Side-chain replacements in a minibinder against DNA damage-inducible protein I

The target is DNA damage-inducible protein I from Morganellaceae.

Target sequence: MLRIEILFDKNALQKPTDVMLHALEAEIQRKLSPQYPDMVTRVAFSSSQRINISGTKLTQDKARIEEILEEIWQDDGWLPEQNLED

Starting binder sequence: SEQIRASYILSMLNLTIFYRYDRRGLTRKAERAREAGDEEEFRRVTRALAELDAQLEEDRRAIYERYLRKMREAAAQ

The two are predicted to dock like this:
């Protein structure tokens, strides 16, 4: 089972809210589920920025995942519209 | 170098998040100004949007240049 863990630096001056982390999880899942229907994604904070990819036999899976992440940051339409008042 | 690339990708994602929320606020102000017929406010907000987009491009460039520098340092052994 493919597992993707996206870890943002908890000590950064600007960092995502929990709602944003969950939106990113959903977008990664949505973009990758056609190729990896059983994959799971976790987006969280940690002491350093990291991307952990496990549960794959193919090095090209890592390249595909990085490609999708680049697509996500190039298109900001995935961010929730309603997280404004908090 | 794998960690350096990951840090670059995550910095760009983080920048996109904050840019989007700032832009959303200004877009709503522009919509309210149009609905109210307030052309002065609409022009002010439209200028602010252009300034925000310019700042985003500066920040993207800074993140990319830092990434290239770290990759050069890693390659220098």

All structures and binding outcomes here are predicted by computation, not measured.

Step 1. The binder takes Glu2 to Tyr, Arg5 to Pro, Asn14 to Tyr and Phe18 to Leu. On the target, Glu2 grazes Lys62, Arg5 forms salt bridges with Glu66 and Glu70, Asn14 hydrogen-bonds to the Gln14 backbone, and Phe18 rests against Gln14 and Lys15. The set is a predicted loser for binding against the starting design. No reliable pose emerges, but proline cannot form salt bridges and may distort the binder's first helix.

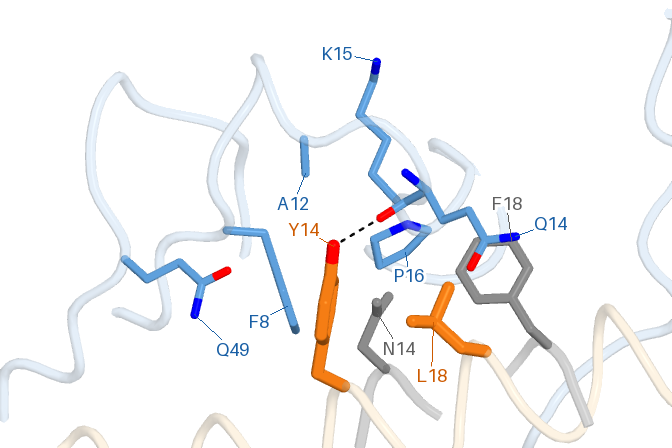
Asn14 to Tyr and Phe18 to Leu, with old side chains gray, new ones orange, and target residues, including Gln14, Lys15 and Pro16, blue. In every panel, a dashed line is a polar contact in that particular model; some don't hold up in repeat predictions, and the text doesn't count them.

Step 2. Asn14 to Asp and Phe18 to Met alter the binder residues lying along target Gln14, Lys15 and Pro16. In summary, the predicted change is neutral, and the starting design stays. Asp14 loses the backbone hydrogen bond while Met18 adds contact with target Pro16, so the effects may cancel.

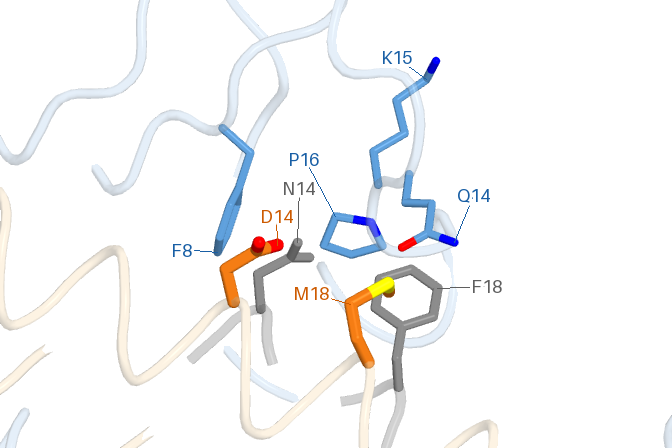
Phe18 to Met and Asn14 to Asp beside target Phe8, Gln14, Lys15 and Pro16.

Step 3. Leu10 to Val and Phe18 to Leu accompany Val45 to His and Leu56 to Tyr. Leu10 meets target Phe8, Gln49, Arg50 and Ile51, and Phe18 meets target Gln14 and Lys15; the other two, in the binder's second helix, make no lasting contact. In predicted binding, a large advantage goes to the variant, which becomes the running best. Val10 keeps the same partners and Leu18 adds target Met20. The smaller side chains may fit better, though no replacement is isolated.

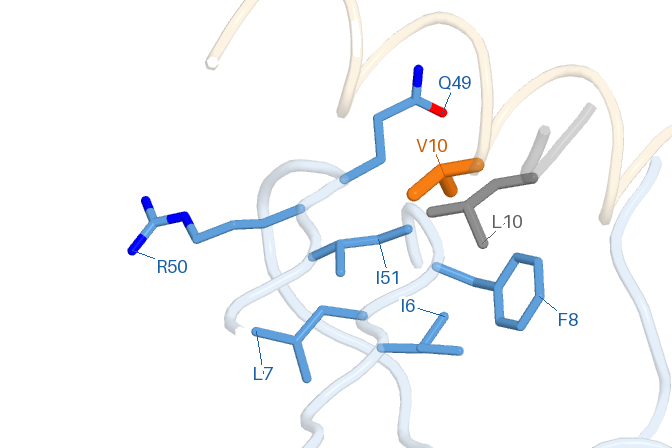
Leu10 to Val among target Phe8, Gln49, Arg50 and Ile51.

Step 4. Leu18 to Lys changes a residue touching target Gln14, Lys15 and Met20. We expect binding far weaker than the running best's. Lys18 only brushes target Met20, probably because its charge suits neither that nonpolar side chain nor the nearby target Lys15.

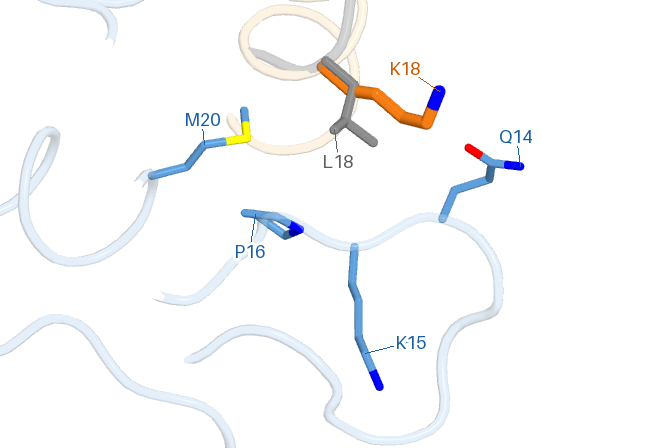
Leu18 to Lys near target Gln14, Lys15, Pro16 and Met20.

Step 5. The replacements are Arg5 to Glu, Arg20 to Trp, Arg28 to Tyr and Lys29 to Thr. Arg5 pairs with target Glu66, Arg20 touches target Gln74, and the other two lean on target Leu84. Predicted binding goes down sharply. Glu5 puts a negative charge beside target Glu66, and Thr29 loses its contact. Repulsion is a plausible contributor.

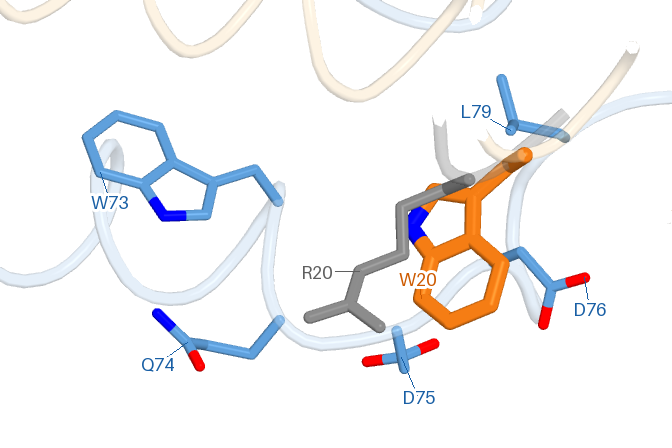
Arg20 to Trp near target Gln74, Asp75, Asp76 and Leu79.

Step 6. Leu13 to Arg comes with Tyr21 to Thr. Leu13 sits against target Ile6, Phe8 and Trp73, while Tyr21 spans target Met20, Leu79, Pro80 and Gln82. The predicted effect is much weaker binding. The model gives no dependable placement, but a charge among nonpolar groups and the loss of a broad ring could both be costly.

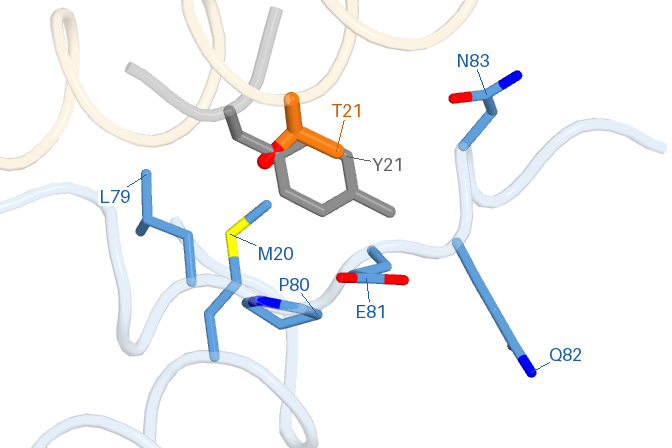
Tyr21 to Thr beside target Met20, Leu79, Pro80 and Gln82.

Step 7. Leu13 to Trp and Tyr21 to Lys change the same binder positions, facing target Trp73 and Met20 respectively. This pair is a predicted loser for binding, by a wide margin. Trp13 reaches target Ile51 and Leu69 but leaves Phe8, and Lys21 gives up target Leu79 and Pro80. Added bulk at one site apparently fails to repay lost packing at the other.

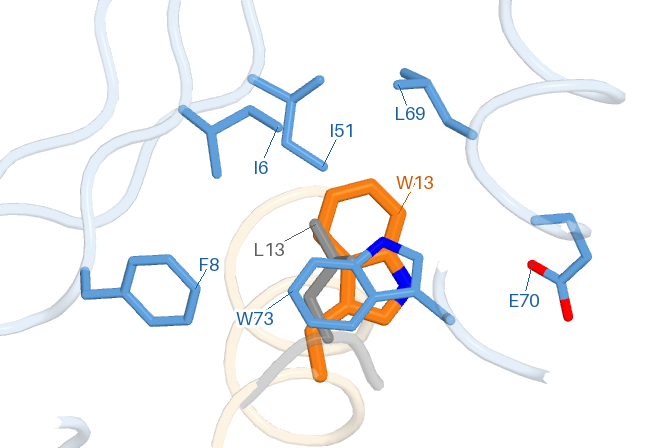
Leu13 to Trp among target Ile6, Phe8, Ile51, Leu69 and Trp73.

Step 8. Ser11 to Asn and Arg20 to Ser affect a hydrogen bond to target Gln49 and a contact with target Gln74, respectively. The prediction amounts to a large setback. Asn11 keeps its bond and Ser20 forms one with target Asp76, so local contacts explain little. The loss of binder Ser7's bonding to target Gln49 may reflect a shifted helix.

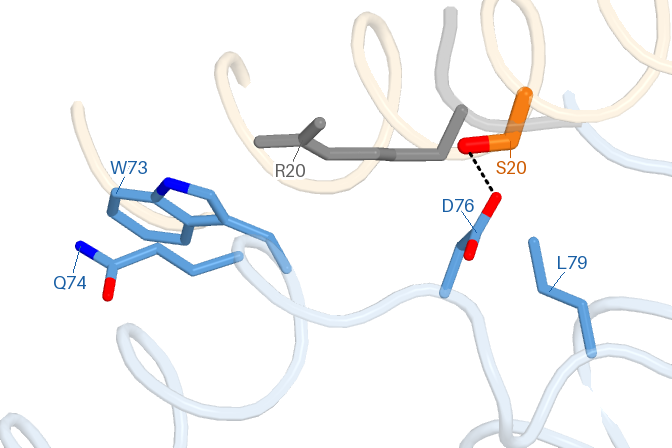
Arg20 to Ser near target Trp73, Gln74, Asp76 and Leu79.

Step 9. This step combines Ala6 to Leu, Met12 to Arg, Arg20 to Gln and Arg24 to Met. On the target, Ala6 grazes Ile51, Met12 touches Trp73, Arg20 touches Gln74, and Arg24 hydrogen-bonds to Gln82 and the backbone of Asp76, Leu79 and Pro80. The predicted binding advantage goes to the running best. Leu6 gains packing, and Met24 still lies against the target loop but cannot reproduce arginine's hydrogen bonds, a likely cost.

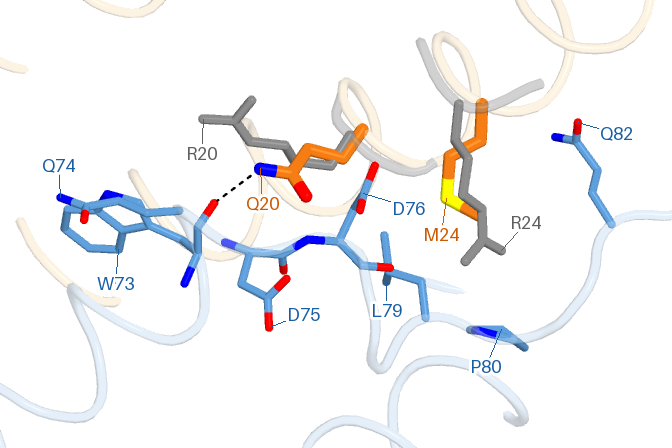
Arg24 to Met and Arg20 to Gln beside target Trp73, Asp76, Leu79, Pro80 and Gln82.

Step 10. Val10 to Asp joins Arg20 to His, Tyr21 to Asn and Arg32 to Trp. Their target partners include Phe8 and Ile51 for Val10, Gln74 for Arg20, Leu79 and Pro80 for Tyr21, and Leu84 for Arg32. Expected binding is far weaker than the running best's. Asp10 gains hydrogen bonds but leaves target Phe8, Asn21 covers less of the loop, and Trp32 makes no stable contact. Lost packing and a partly buried charge may outweigh the new bonds.

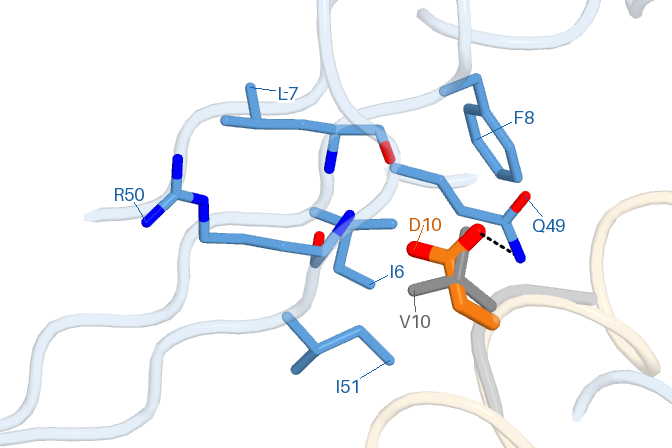
Val10 to Asp among target Phe8, Gln49, Arg50 and Ile51.

Step 11. Leu13 to Met and Tyr21 to Ser replace the residues against target Ile6, Phe8 and Trp73 and against target Met20, Leu79, Pro80 and Gln82. Modelled binding goes down. Met13 retains leucine's partners, whereas Ser21 offers only a hydrogen bond to target Gln82, which points to the missing ring as the likelier cause.

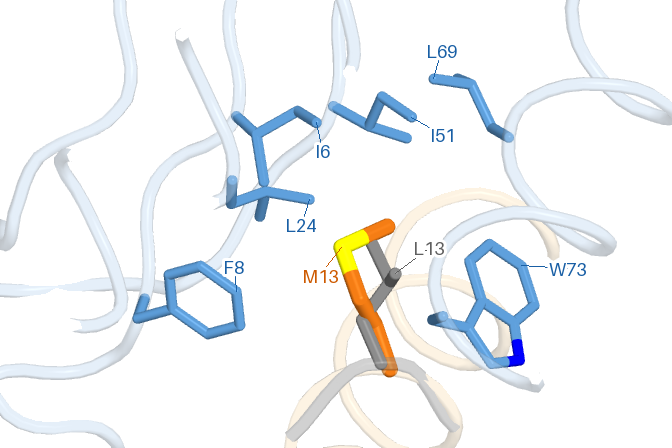
Leu13 to Met among target Ile6, Phe8 and Trp73.

Step 12. Leu18 to Tyr returns to the position beside target Gln14, Lys15 and Met20. The computed effect is that binding gets much weaker. Tyr18 touches target Pro16 and hydrogen-bonds to the Lys15 backbone, but binder Asn14 loses its contact with that proline. A large ring may crowd this loop, consistent with the removal of phenylalanine in step 3.

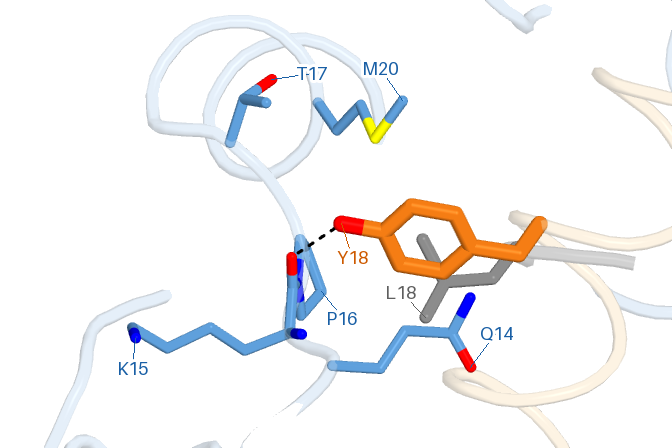
Leu18 to Tyr near target Gln14, Lys15, Pro16 and Met20.

Step 13. The binder takes Leu13 to Ile, Asn14 to Met, Ile17 to Trp and Tyr21 to Ser. Among their contacts, Leu13 and Asn14 touch target Phe8, Ile17 touches target Trp78, and Tyr21 covers target Met20 and Leu79. The combination is a heavy loser in predicted binding. With no trustworthy pose the cause is uncertain, though crowding by Trp17 and removal of the tyrosine are candidates.

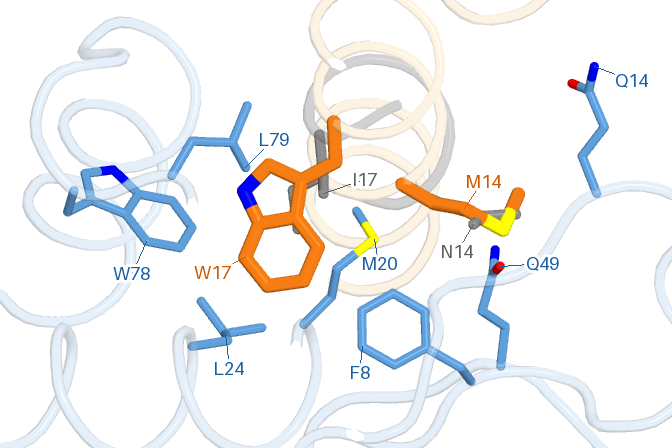
Ile17 to Trp and Asn14 to Met near target Phe8, Gln14, Met20 and Trp78.

Step 14. Thr16 to Phe enlarges a residue resting on target Trp73. The prediction is a neutral change, and it is not carried forward. Phe16 touches the same tryptophan and finds no further partner, suggesting room for bulk but little reward.

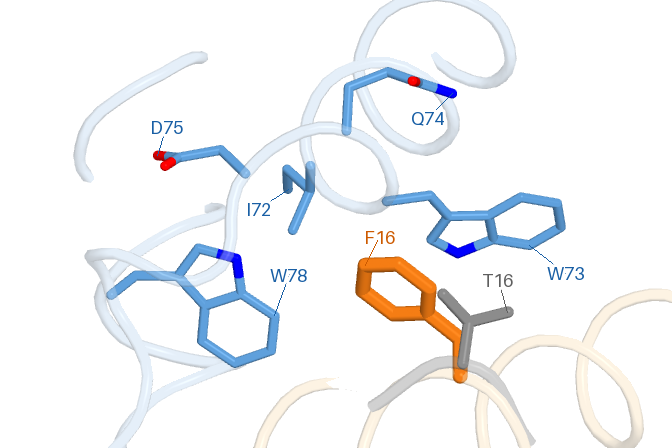
Thr16 to Phe beside target Trp73, Gln74 and Trp78.

Step 15. Asn14 to His changes a residue that contacts target Phe8 and Pro16 and hydrogen-bonds to the Gln14 backbone. The advantage in predicted binding goes to the variant, now the running best. His14 preserves that bond and adds one to target Gln49, although binder Ser7 releases the same glutamine. Histidine's ring seems able to bridge these two target loops.

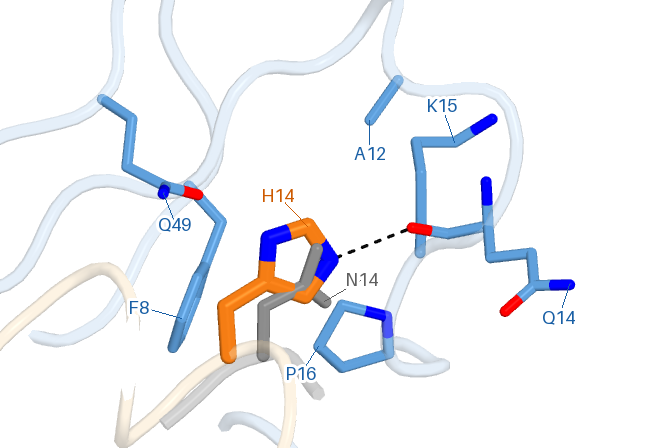
Asn14 to His among target Phe8, Gln14, Pro16 and Gln49.

Step 16. Leu13 to Ala is paired with Glu41 to Arg. Leu13 now touches target Ile6, Phe8, Leu24 and Trp73, while Glu41, in the second helix, has no persistent target partner. We expect stronger binding than the running best's, and both replacements are carried forward. Ala13 retains only target Trp73, and Arg41 forms a salt bridge with target Asp86. The charge pair may outweigh the lost packing, or alanine may let the helix settle differently; their shares cannot be separated.

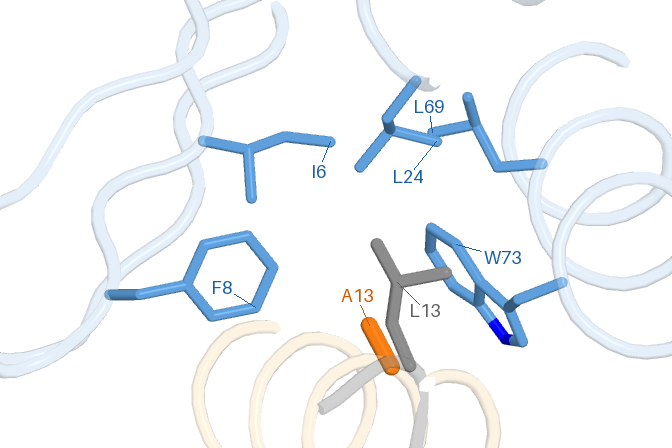
Leu13 to Ala among target Ile6, Phe8, Leu24 and Trp73.

Step 17. The replacements are Ala6 to Leu, Ile9 to Val, Leu18 to Lys and Arg20 to Lys. On the target, Ala6 skims Ile51; Ile9 meets Ile51, Glu66 and Trp73; Leu18 lies along Gln14, Lys15 and Pro16; and Arg20 hydrogen-bonds to Gln74. Predicted binding falls steeply. Val9 no longer reaches target Glu66, and Lys18 keeps only target Gln14. Step 4 makes Lys18 a likely contributor.

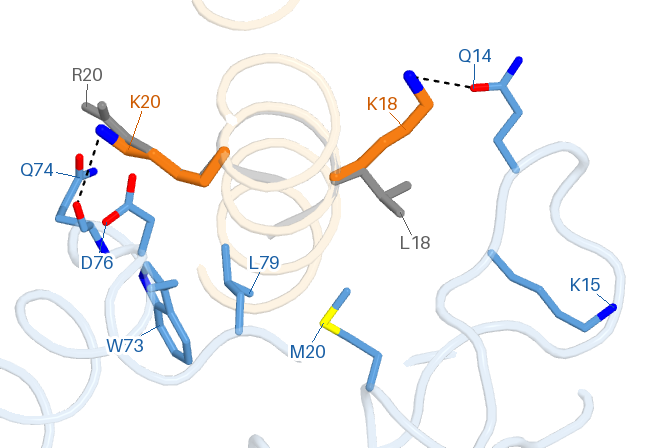
Arg20 to Lys and Leu18 to Lys near target Gln14, Lys15, Met20 and Gln74.

Step 18. His14 to Asn accompanies Ile17 to Thr, Arg20 to Phe and Arg24 to Gly. His14 bridges target Gln14 and Gln49, Ile17 touches target Trp73 and Trp78, and the arginines hydrogen-bond to target Gln74 and the following loop. The expected effect is far weaker binding. No pose is convincing, but these side chains would probably forfeit both hydrogen bonds and nonpolar contact, and glycine may loosen the helix.

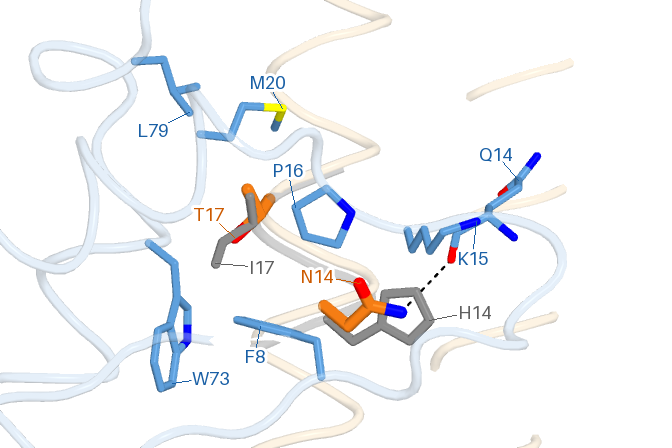
His14 to Asn and Ile17 to Thr near target Phe8, Gln14, Met20 and Trp73.

Step 19. Ala13 to Lys lengthens a side chain that touches only target Trp73. It is a predicted loser for binding, by a large margin. Lys13 forms a salt bridge with target Glu70, but binder Arg5 loses its bridge to target Glu66, and binder Ile9 leaves target Ile51 and Glu66. Accommodating the lysine seems to displace this end of the helix.

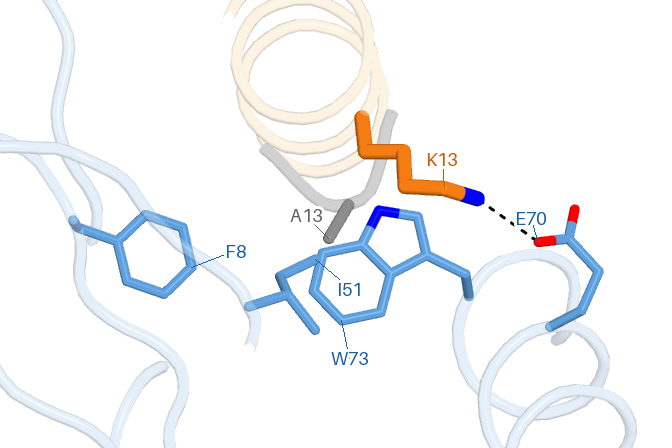
Ala13 to Lys among target Phe8, Ile51, Glu70 and Trp73.

The overall best is the design from step 16, predicted to bind far better than the start. It carries Leu10 to Val, Leu13 to Ala, Asn14 to His, Phe18 to Leu, Glu41 to Arg, Val45 to His and Leu56 to Tyr.

Final binder sequence: SEQIRASYIVSMAHLTILYRYDRRGLTRKAERAREAGDEERFRRHTRALAELDAQYEEDRRAIYERYLRKMREAAAQ

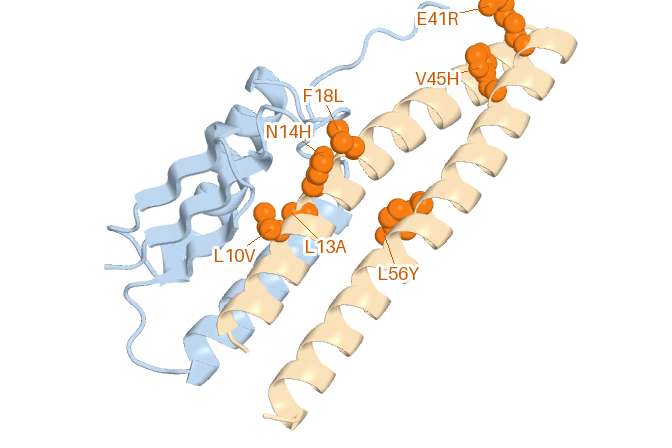
The whole final complex, with the target pale blue, the binder pale orange and side chains that differ from the start as orange spheres.

For this target, the predictions favor a first helix with modestly sized nonpolar side chains: Ile9 and Val10 against target Ile51, Ala13 and Ile17 against the target's tryptophans, and Leu18 along target Gln14, Lys15 and Pro16. Binder position 21 appears to need a broad ring against target Met20 and Leu79. Every variant lacking that tyrosine fares worse, although each also carries other replacements.

Around this face, the predictions favor well-placed polar groups. The clearest case is binder His14, linking target Gln14 and Gln49. Combined replacements also support Arg5 opposite target Glu66, Arg24 against the backbone of the target's Asp76 loop, and Arg41 opposite target Asp86, to which binder His45 also hydrogen-bonds. Binder Arg20 holds target Gln74, and binder Arg28, Lys29 and Arg32 rest on target Leu84, though none is tested alone. Position 16 accepts either threonine or phenylalanine.

The predictions most directly disfavor lysine at binder position 13 and lysine or tyrosine at 18. Less directly, they argue against acidic residues at 5 and 10, proline at 5, and losing arginine's hydrogen bonds at 24. A new hydrogen bond or salt bridge is not enough in itself and must be weighed against the contacts it disturbs.